# Design review: a minibinder against a hydrogenase maturation protease

The target was a hydrogenase maturation protease from an unclassified member of the Actinomycetota, and the sequence used may be one domain of it.

Target sequence: MGDAVVVIGVGNPDRGDDGVGPEVLARLAGRVPGGVRLMRLAGADPAEIMEAWSGSAGAILVDATVSGVAPGTITRFDAVAGPLPAGVRLASTHVLGAETAVEMARALGRLPGRLVVYGVEGESFTAGSGLSPVVAAALPAAAERILEEVRGA

Starting binder, 76 residues: GLKSKFIVIGDKVVIVLREKADSGNEDDDKIHIAVLDPKTRKFVNIYTSDPNGEVTYSDTSATWSKDGKSATVSFN

This is the structural model for those sequences.
């Protein structure tokens, strides 16, 4: 029997606001209900992402977004319902962002039954820096929204 | 399990995903090959084959067909 929900934090904490995923997971640690797994992935490798949610009824991806909205903006996307909007990218130091893994999984019939993406709009992705102040300020609220979602499941 | 690699060819990204069979026999693995247009973030083509079809286990490389609708990929 697999877990009900996995929360996957995507990103490289050594690259500025790309650390959103791991930092939100750190705030969830010890606070999620039983049956919820927390997983960190440094990158957006499609195989790793699909393996992370394999066997779970649902998944939540947490990542920084690059879309042009105000930094620190928290946005929820229902990724089962459809692709992320065309102007929204999930942060990546490579050609592929996590949205590529989502779309590959959709095409192969490997999406979990529920898949939600929580994005926090990044400001700076400079190597060797921590989170920007405006993004760091958004993380408590992002964590609370994810907690409400996994508790309501 | 799953393993993936990607190759940039021209203006496309080719993603190769190997699905290892539960049997442990690599002849039973599935090879998925997806071609992504990174500008539109849409897949142009996705193929699935077993190892005895058109895909082999070798160093990763890829060649587009003349009509642009298929690719030959080798991966190690």

The site was a largely helical surface. Its hydrophobic middle included target Ala47, Met50, Met104, Ala107 and Leu108, with Leu96 on an adjoining loop. Charged target residues lay around it, among them Asp45, Glu51, Arg89, Glu99, Glu103 and Arg110. The binder met this surface with its strands and a loop.

Each mutant was made from the best design so far and compared with it. All structures and binding outcomes here were predictions, with no experimental measurements behind them.

## F6Q + L36P + F43M

When F6Q + L36P + F43M went into the binder, predicted affinity held, and the starting design stayed in place. Binder Phe6 had rested against target Leu96, whereas Gln6 hydrogen-bonded to that residue's backbone. Binder Pro36, like the leucine before it, only grazed the target. Binder Met43 kept the phenylalanine's contacts with target Glu103 and Met104 and added Thr100 and Ala107. Gains and losses may have cancelled.

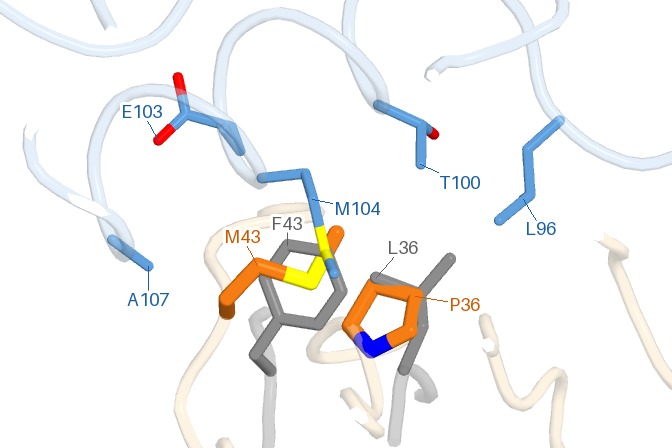
F43M and L36P near target Leu96, Thr100, Glu103, Met104 and Ala107, with old side chains gray, new ones orange and target residues blue. These views use one predicted model apiece and draw its polar contacts as dashes; the text counts only contacts that most of the models share.

## E19Q + L36I + F43W

Modeling suggested that, upon E19Q + L36I + F43W, the binder lost affinity. No reliable bound structure emerged. A neutral Gln19 could not preserve the binder's salt bridge to target Arg110, and tryptophan may have been too bulky beside target Glu103 and Met104. Neither effect could be separated from that of L36I.

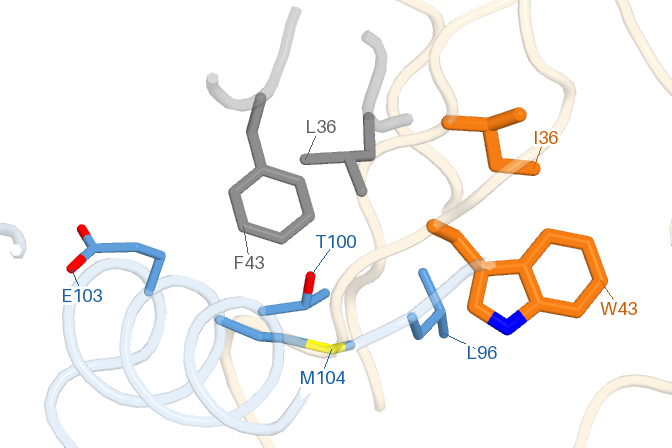
F43W and L36I, superimposed on the earlier design's pose, near target Leu96, Thr100, Glu103 and Met104.

## G1R + I15M + I46H

In the presence of G1R + I15M + I46H, predicted binding appeared diminished, and the binder's placement became uncertain. Binder Ile15 had lain against target Leu96 and Met104, and binder Ile46 against target Ala107, while the terminal glycine only brushed target Glu51. A flexible methionine and a more polar histidine may together have suited those nonpolar patches less well.

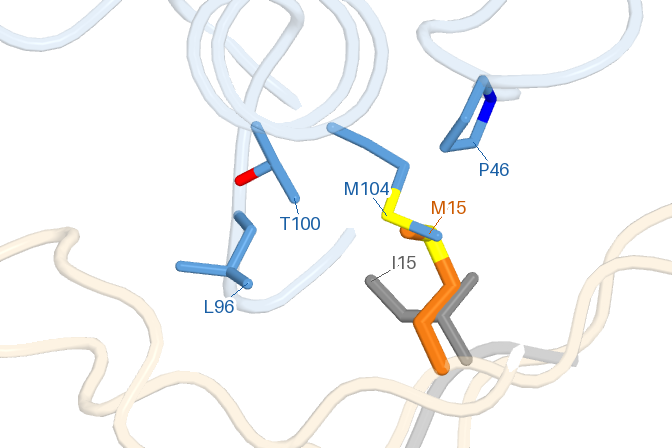
I15M among target Pro46, Leu96, Thr100 and Met104.

## F6R + L17F + I46L

After F6R + L17F + I46L, the binder was expected to hold the target more loosely than the best design so far did. There was no dependable complex to inspect. Possible causes included a charge introduced beside target Leu96 and a rigid ring where binder Leu17 had fitted against target Ala47, Met50 and Met104.

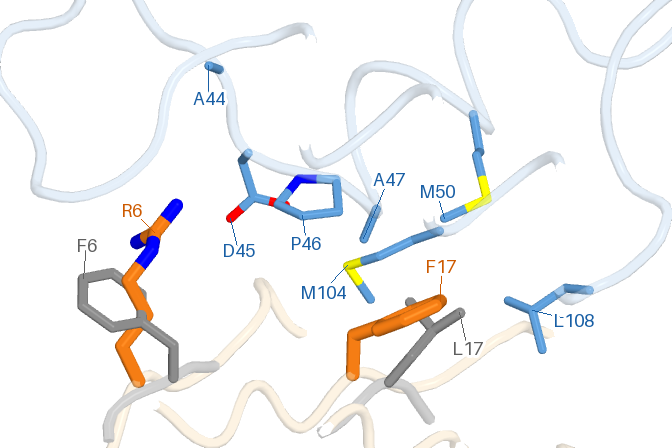
L17F and F6R near target Asp45, Pro46, Ala47, Met50 and Met104.

## T72V

T72V was predicted to make the binder neither tighter nor looser. Neither threonine nor valine at this position in the binder's seventh strand made lasting contact with the target. Binder Arg41 picked up packing against target Glu99, without evident benefit.

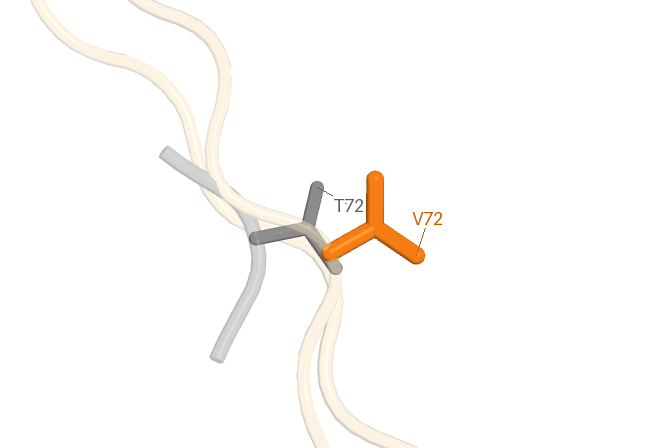
T72V, with no target residue close enough to be drawn.

## L17S

When L17S went into the binder, predicted affinity fell, and the mutant could not be placed reliably on the target. Leu17, in the binder's second strand, had covered target Ala47, Met50 and Met104. Serine is short and polar, so it probably left this hydrophobic patch unfilled. As the only substitution, it tied the loss to position 17.

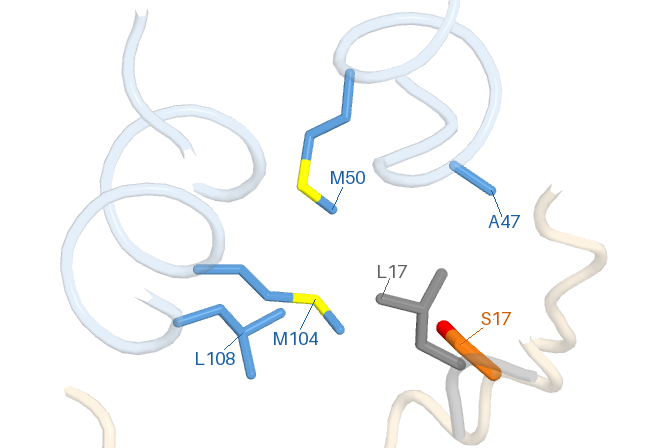
L17S facing target Ala47, Met50, Met104 and Leu108.

## F6A + V8F + R41V

Modeling suggested that, upon F6A + V8F + R41V, the binder retained its affinity. Binder Ala6 gave up the contact with target Leu96, while binder Phe8 settled against target Val95, which valine had scarcely reached. Binder Val41 exchanged arginine's polar bonds for packing against target Arg89, Glu99 and Glu103. The combination was not carried forward.

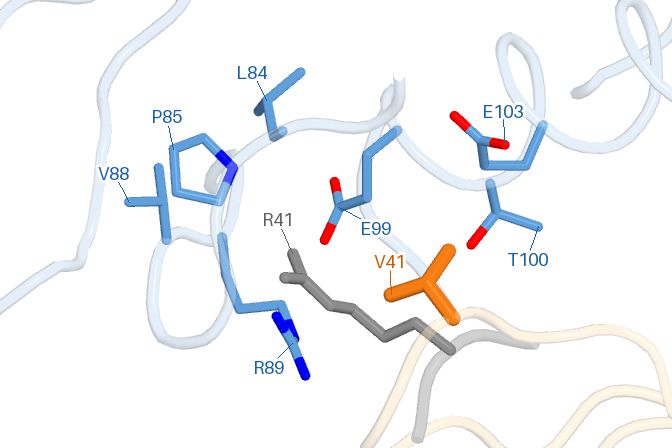
R41V near target Pro85, Val88, Arg89, Glu99 and Glu103.

## L2F + I15L + R41S

With L2F + I15L + R41S present, computed binding appeared unaffected. Binder Phe2 still covered target Ala47 and Met50 and kept the backbone hydrogen bond to Glu51. Binder Leu15 stayed on target Met104 but traded Leu96 for Pro46. Binder Ser41 lost arginine's contacts and merely skimmed target Glu103, suggesting that those contacts were dispensable or were compensated for.

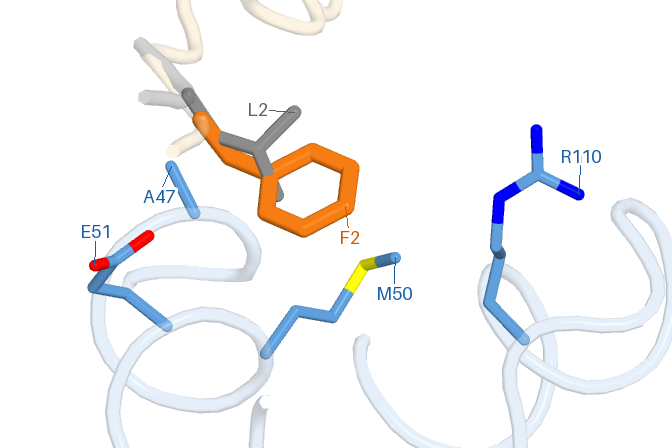
L2F near target Ala47, Met50, Glu51 and Arg110.

## I46M

After I46M, the modelled binder held the target about as tightly as the best design so far did. Binder Ile46 had touched target Ala107, and the longer methionine also reached Leu108. The cost of ordering a flexible side chain may have offset the added contact.

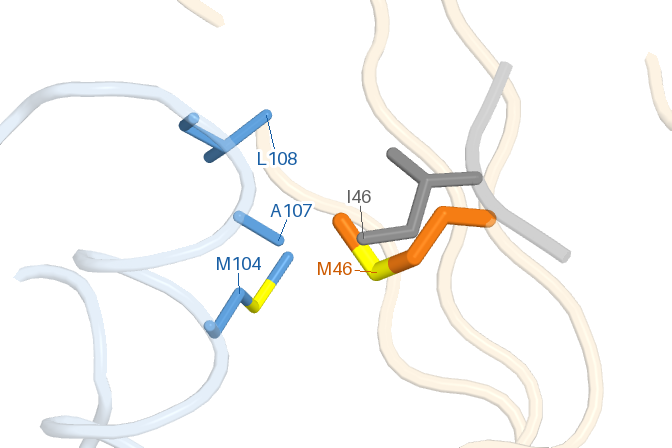
I46M beside target Met104, Ala107 and Leu108.

## G24D

G24D likely left the binder neither tighter nor looser, according to the prediction. This binder loop position had no persistent target contact as glycine or aspartate, so the new charge probably had little to act on.

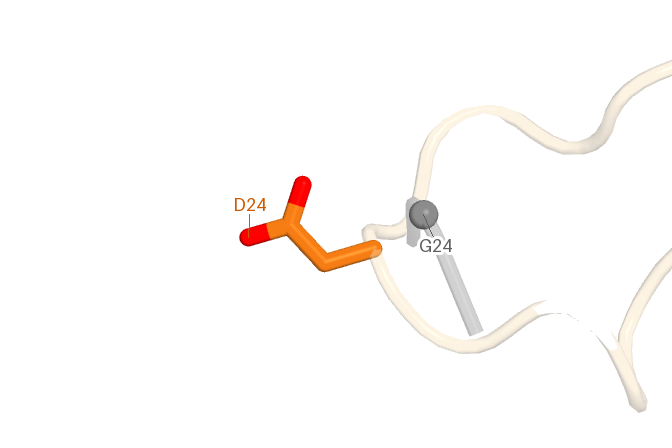
G24D, with no target residue near enough to show.

## F6A

When F6A alone went into the binder, predicted affinity held. Alanine kept only a glancing contact with target Leu96, but binder Val13 now packed against that leucine and may have made up for the missing ring.

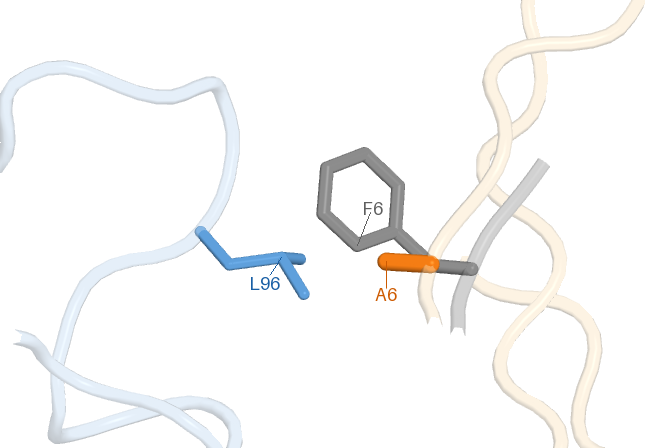
F6A beside target Leu96.

## L17M

Modeling suggested that the binder retained its affinity upon L17M, so the starting sequence remained the best design so far. Binder Met17 covered target Ala47, Met50 and Met104 just as leucine had. Set beside L17S, this implied a need for a hydrophobic side chain of roughly leucine's size.

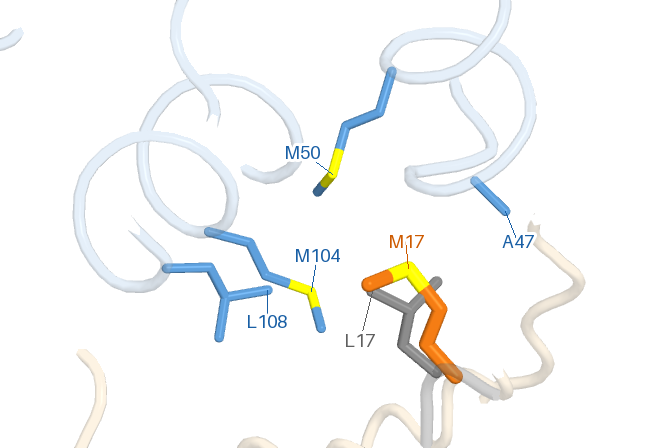
L17M facing target Ala47, Met50, Met104 and Leu108.

## R41V

In the presence of R41V alone, predicted binding appeared enhanced, and this mutant became the best design so far. Binder Arg41 had hydrogen-bonded to the backbone of target Pro85, Ala86 and Val88 and formed a salt bridge with Glu99, but it also sat close to the positive charge of target Arg89. Valine instead packed against target Arg89, Glu99 and Glu103. Binder Lys39 gained a backbone hydrogen bond to target Arg89, and binder Val13 met target Leu96.

Relief of charge repulsion, together with compact packing, plausibly outweighed the lost polar bonds. The earlier mutants containing R41V or R41S had shown no gain, so any benefit apparently depended on the accompanying substitutions.

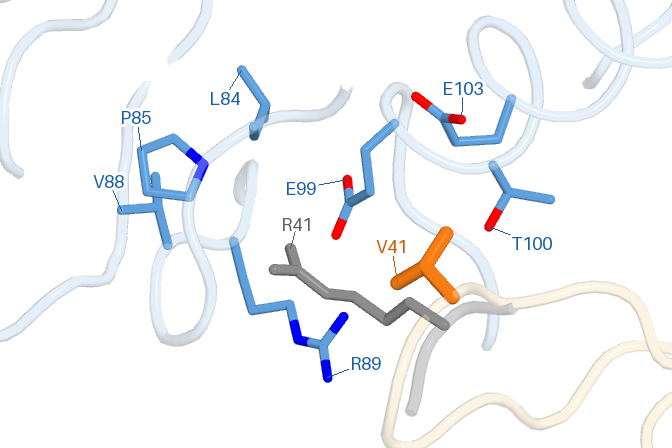
R41V among target Val88, Arg89, Glu99, Thr100 and Glu103.

## P38K + F43M + P51K

After P38K + F43M + P51K, the binder was predicted to hold the target more tightly than the R41V design did, and all three substitutions were carried forward. Binder Pro38 had hardly reached target Arg89, whereas Lys38 made a backbone hydrogen bond to it and lay against target Val95. Replacing proline frees the backbone and restores its amide hydrogen, which may have helped the loop fit.

Binder Met43 sat on target Ala107, leaving phenylalanine's former partners Glu103 and Met104, and binder position 51 stayed out of the interface. Binder Ile15, Ala34 and Leu36 gained contacts with target Pro46, Met104 and Thr100, respectively. No single substitution could be credited.

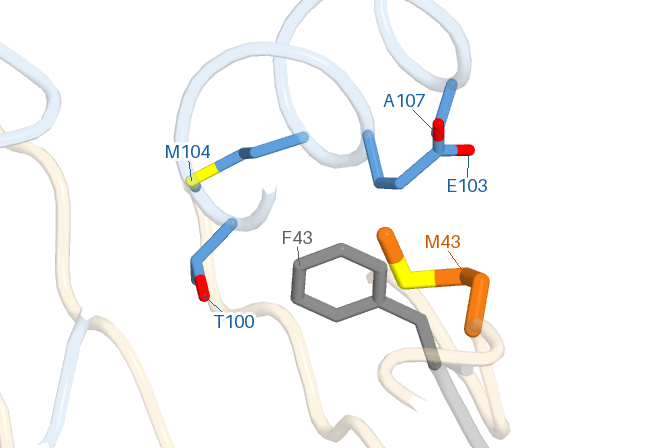
F43M near target Thr100, Glu103, Met104 and Ala107.

## F75L

F75L was predicted to make a far tighter binder than the best design so far, and it was kept. Neither phenylalanine nor leucine at this position near the binder's C terminus made steady contact with the target, so the contacts did not explain the large gain.

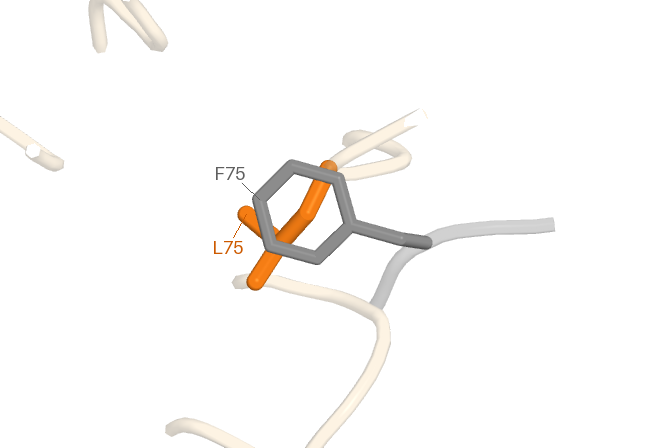
F75L, with the old binder superimposed on the new pose and no target residue close enough to be drawn.

## S4F

When S4F went into the binder, predicted affinity fell sharply, and the substitution was dropped. Binder Ser4 had hydrogen-bonded to target Asp45 and to the backbone of Ala47. Phenylalanine lay against target Asp45, Pro46 and Leu96 but had no hydroxyl to keep those bonds. Binder Ile15 also lost target Pro46, and binder Leu36 lost target Thr100, suggesting that the ring disturbed the seating of neighboring strands.

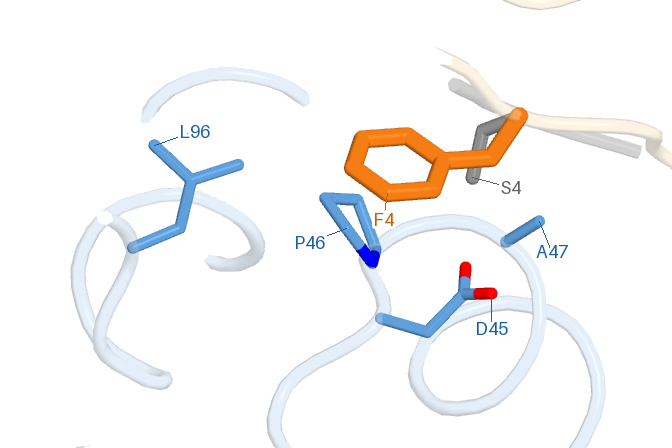
S4F near target Asp45, Pro46, Ala47 and Leu96.

## L2Y

Modeling suggested that, upon L2Y, the binder retained its affinity, and leucine was kept. Binder Tyr2 preserved the packing against target Ala47 and Glu51 and the backbone hydrogen bond to Glu51, while adding contact with Met50. That bond does not need a particular side chain, which may partly explain the tolerance.

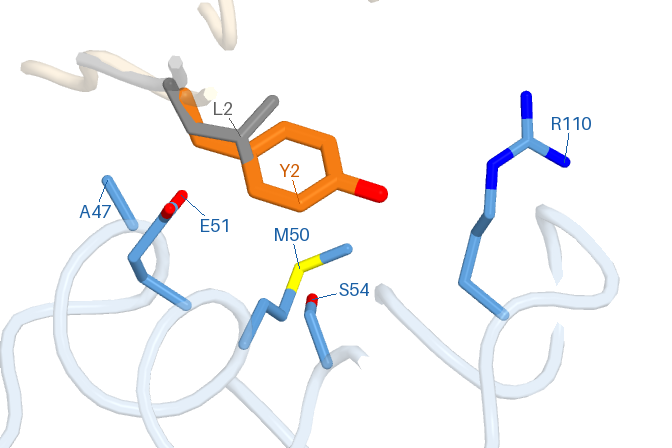
L2Y near target Ala47, Met50, Glu51, Ser54 and Arg110.

## The final design and the target's preferences

The best design overall carried P38K + R41V + F43M + P51K + F75L. It was predicted to bind far more tightly than the starting binder, with a confidently modelled interface.

Final sequence: GLKSKFIVIGDKVVIVLREKADSGNEDDDKIHIAVLDKKTVKMVNIYTSDKNGEVTYSDTSATWSKDGKSATVSLN

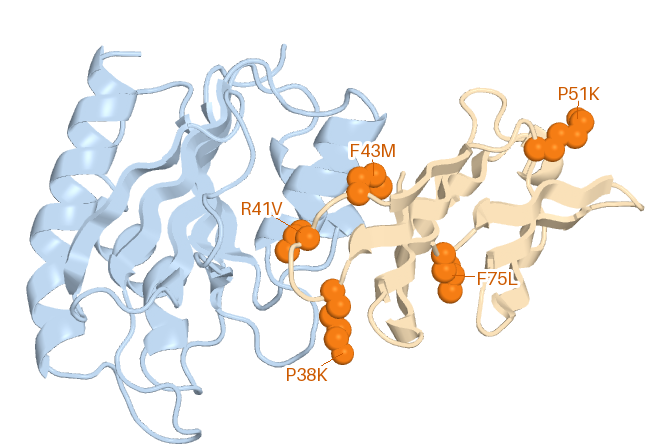
The whole final complex, with the target pale blue, the binder pale orange and the side chains that differ from the start as orange spheres.

The predictions favored a hydrophobic strand face over the target's helices. Binder position 17 needed a side chain such as leucine or methionine against target Ala47, Met50 and Met104. Binder Ile15 covered target Pro46, Thr100 and Met104, and either isoleucine or methionine at binder position 46 suited target Ala107. Binder positions 2 and 6 were more permissive.

At the rim, they favored small, hydrogen-bonding Ser4 beside target Asp45, and compact, uncharged Val41 beside target Arg89. The favored binder also had backbone hydrogen bonds from Lys38 and Lys39 to target Arg89, and a salt bridge from Glu19 to target Arg110, though none was tested in isolation. Binder Leu75 was strongly preferred over phenylalanine for reasons the interface did not reveal. The choices to avoid in the binder were a bulky ring at position 4, a small polar side chain at position 17, and arginine at position 41 next to target Arg89.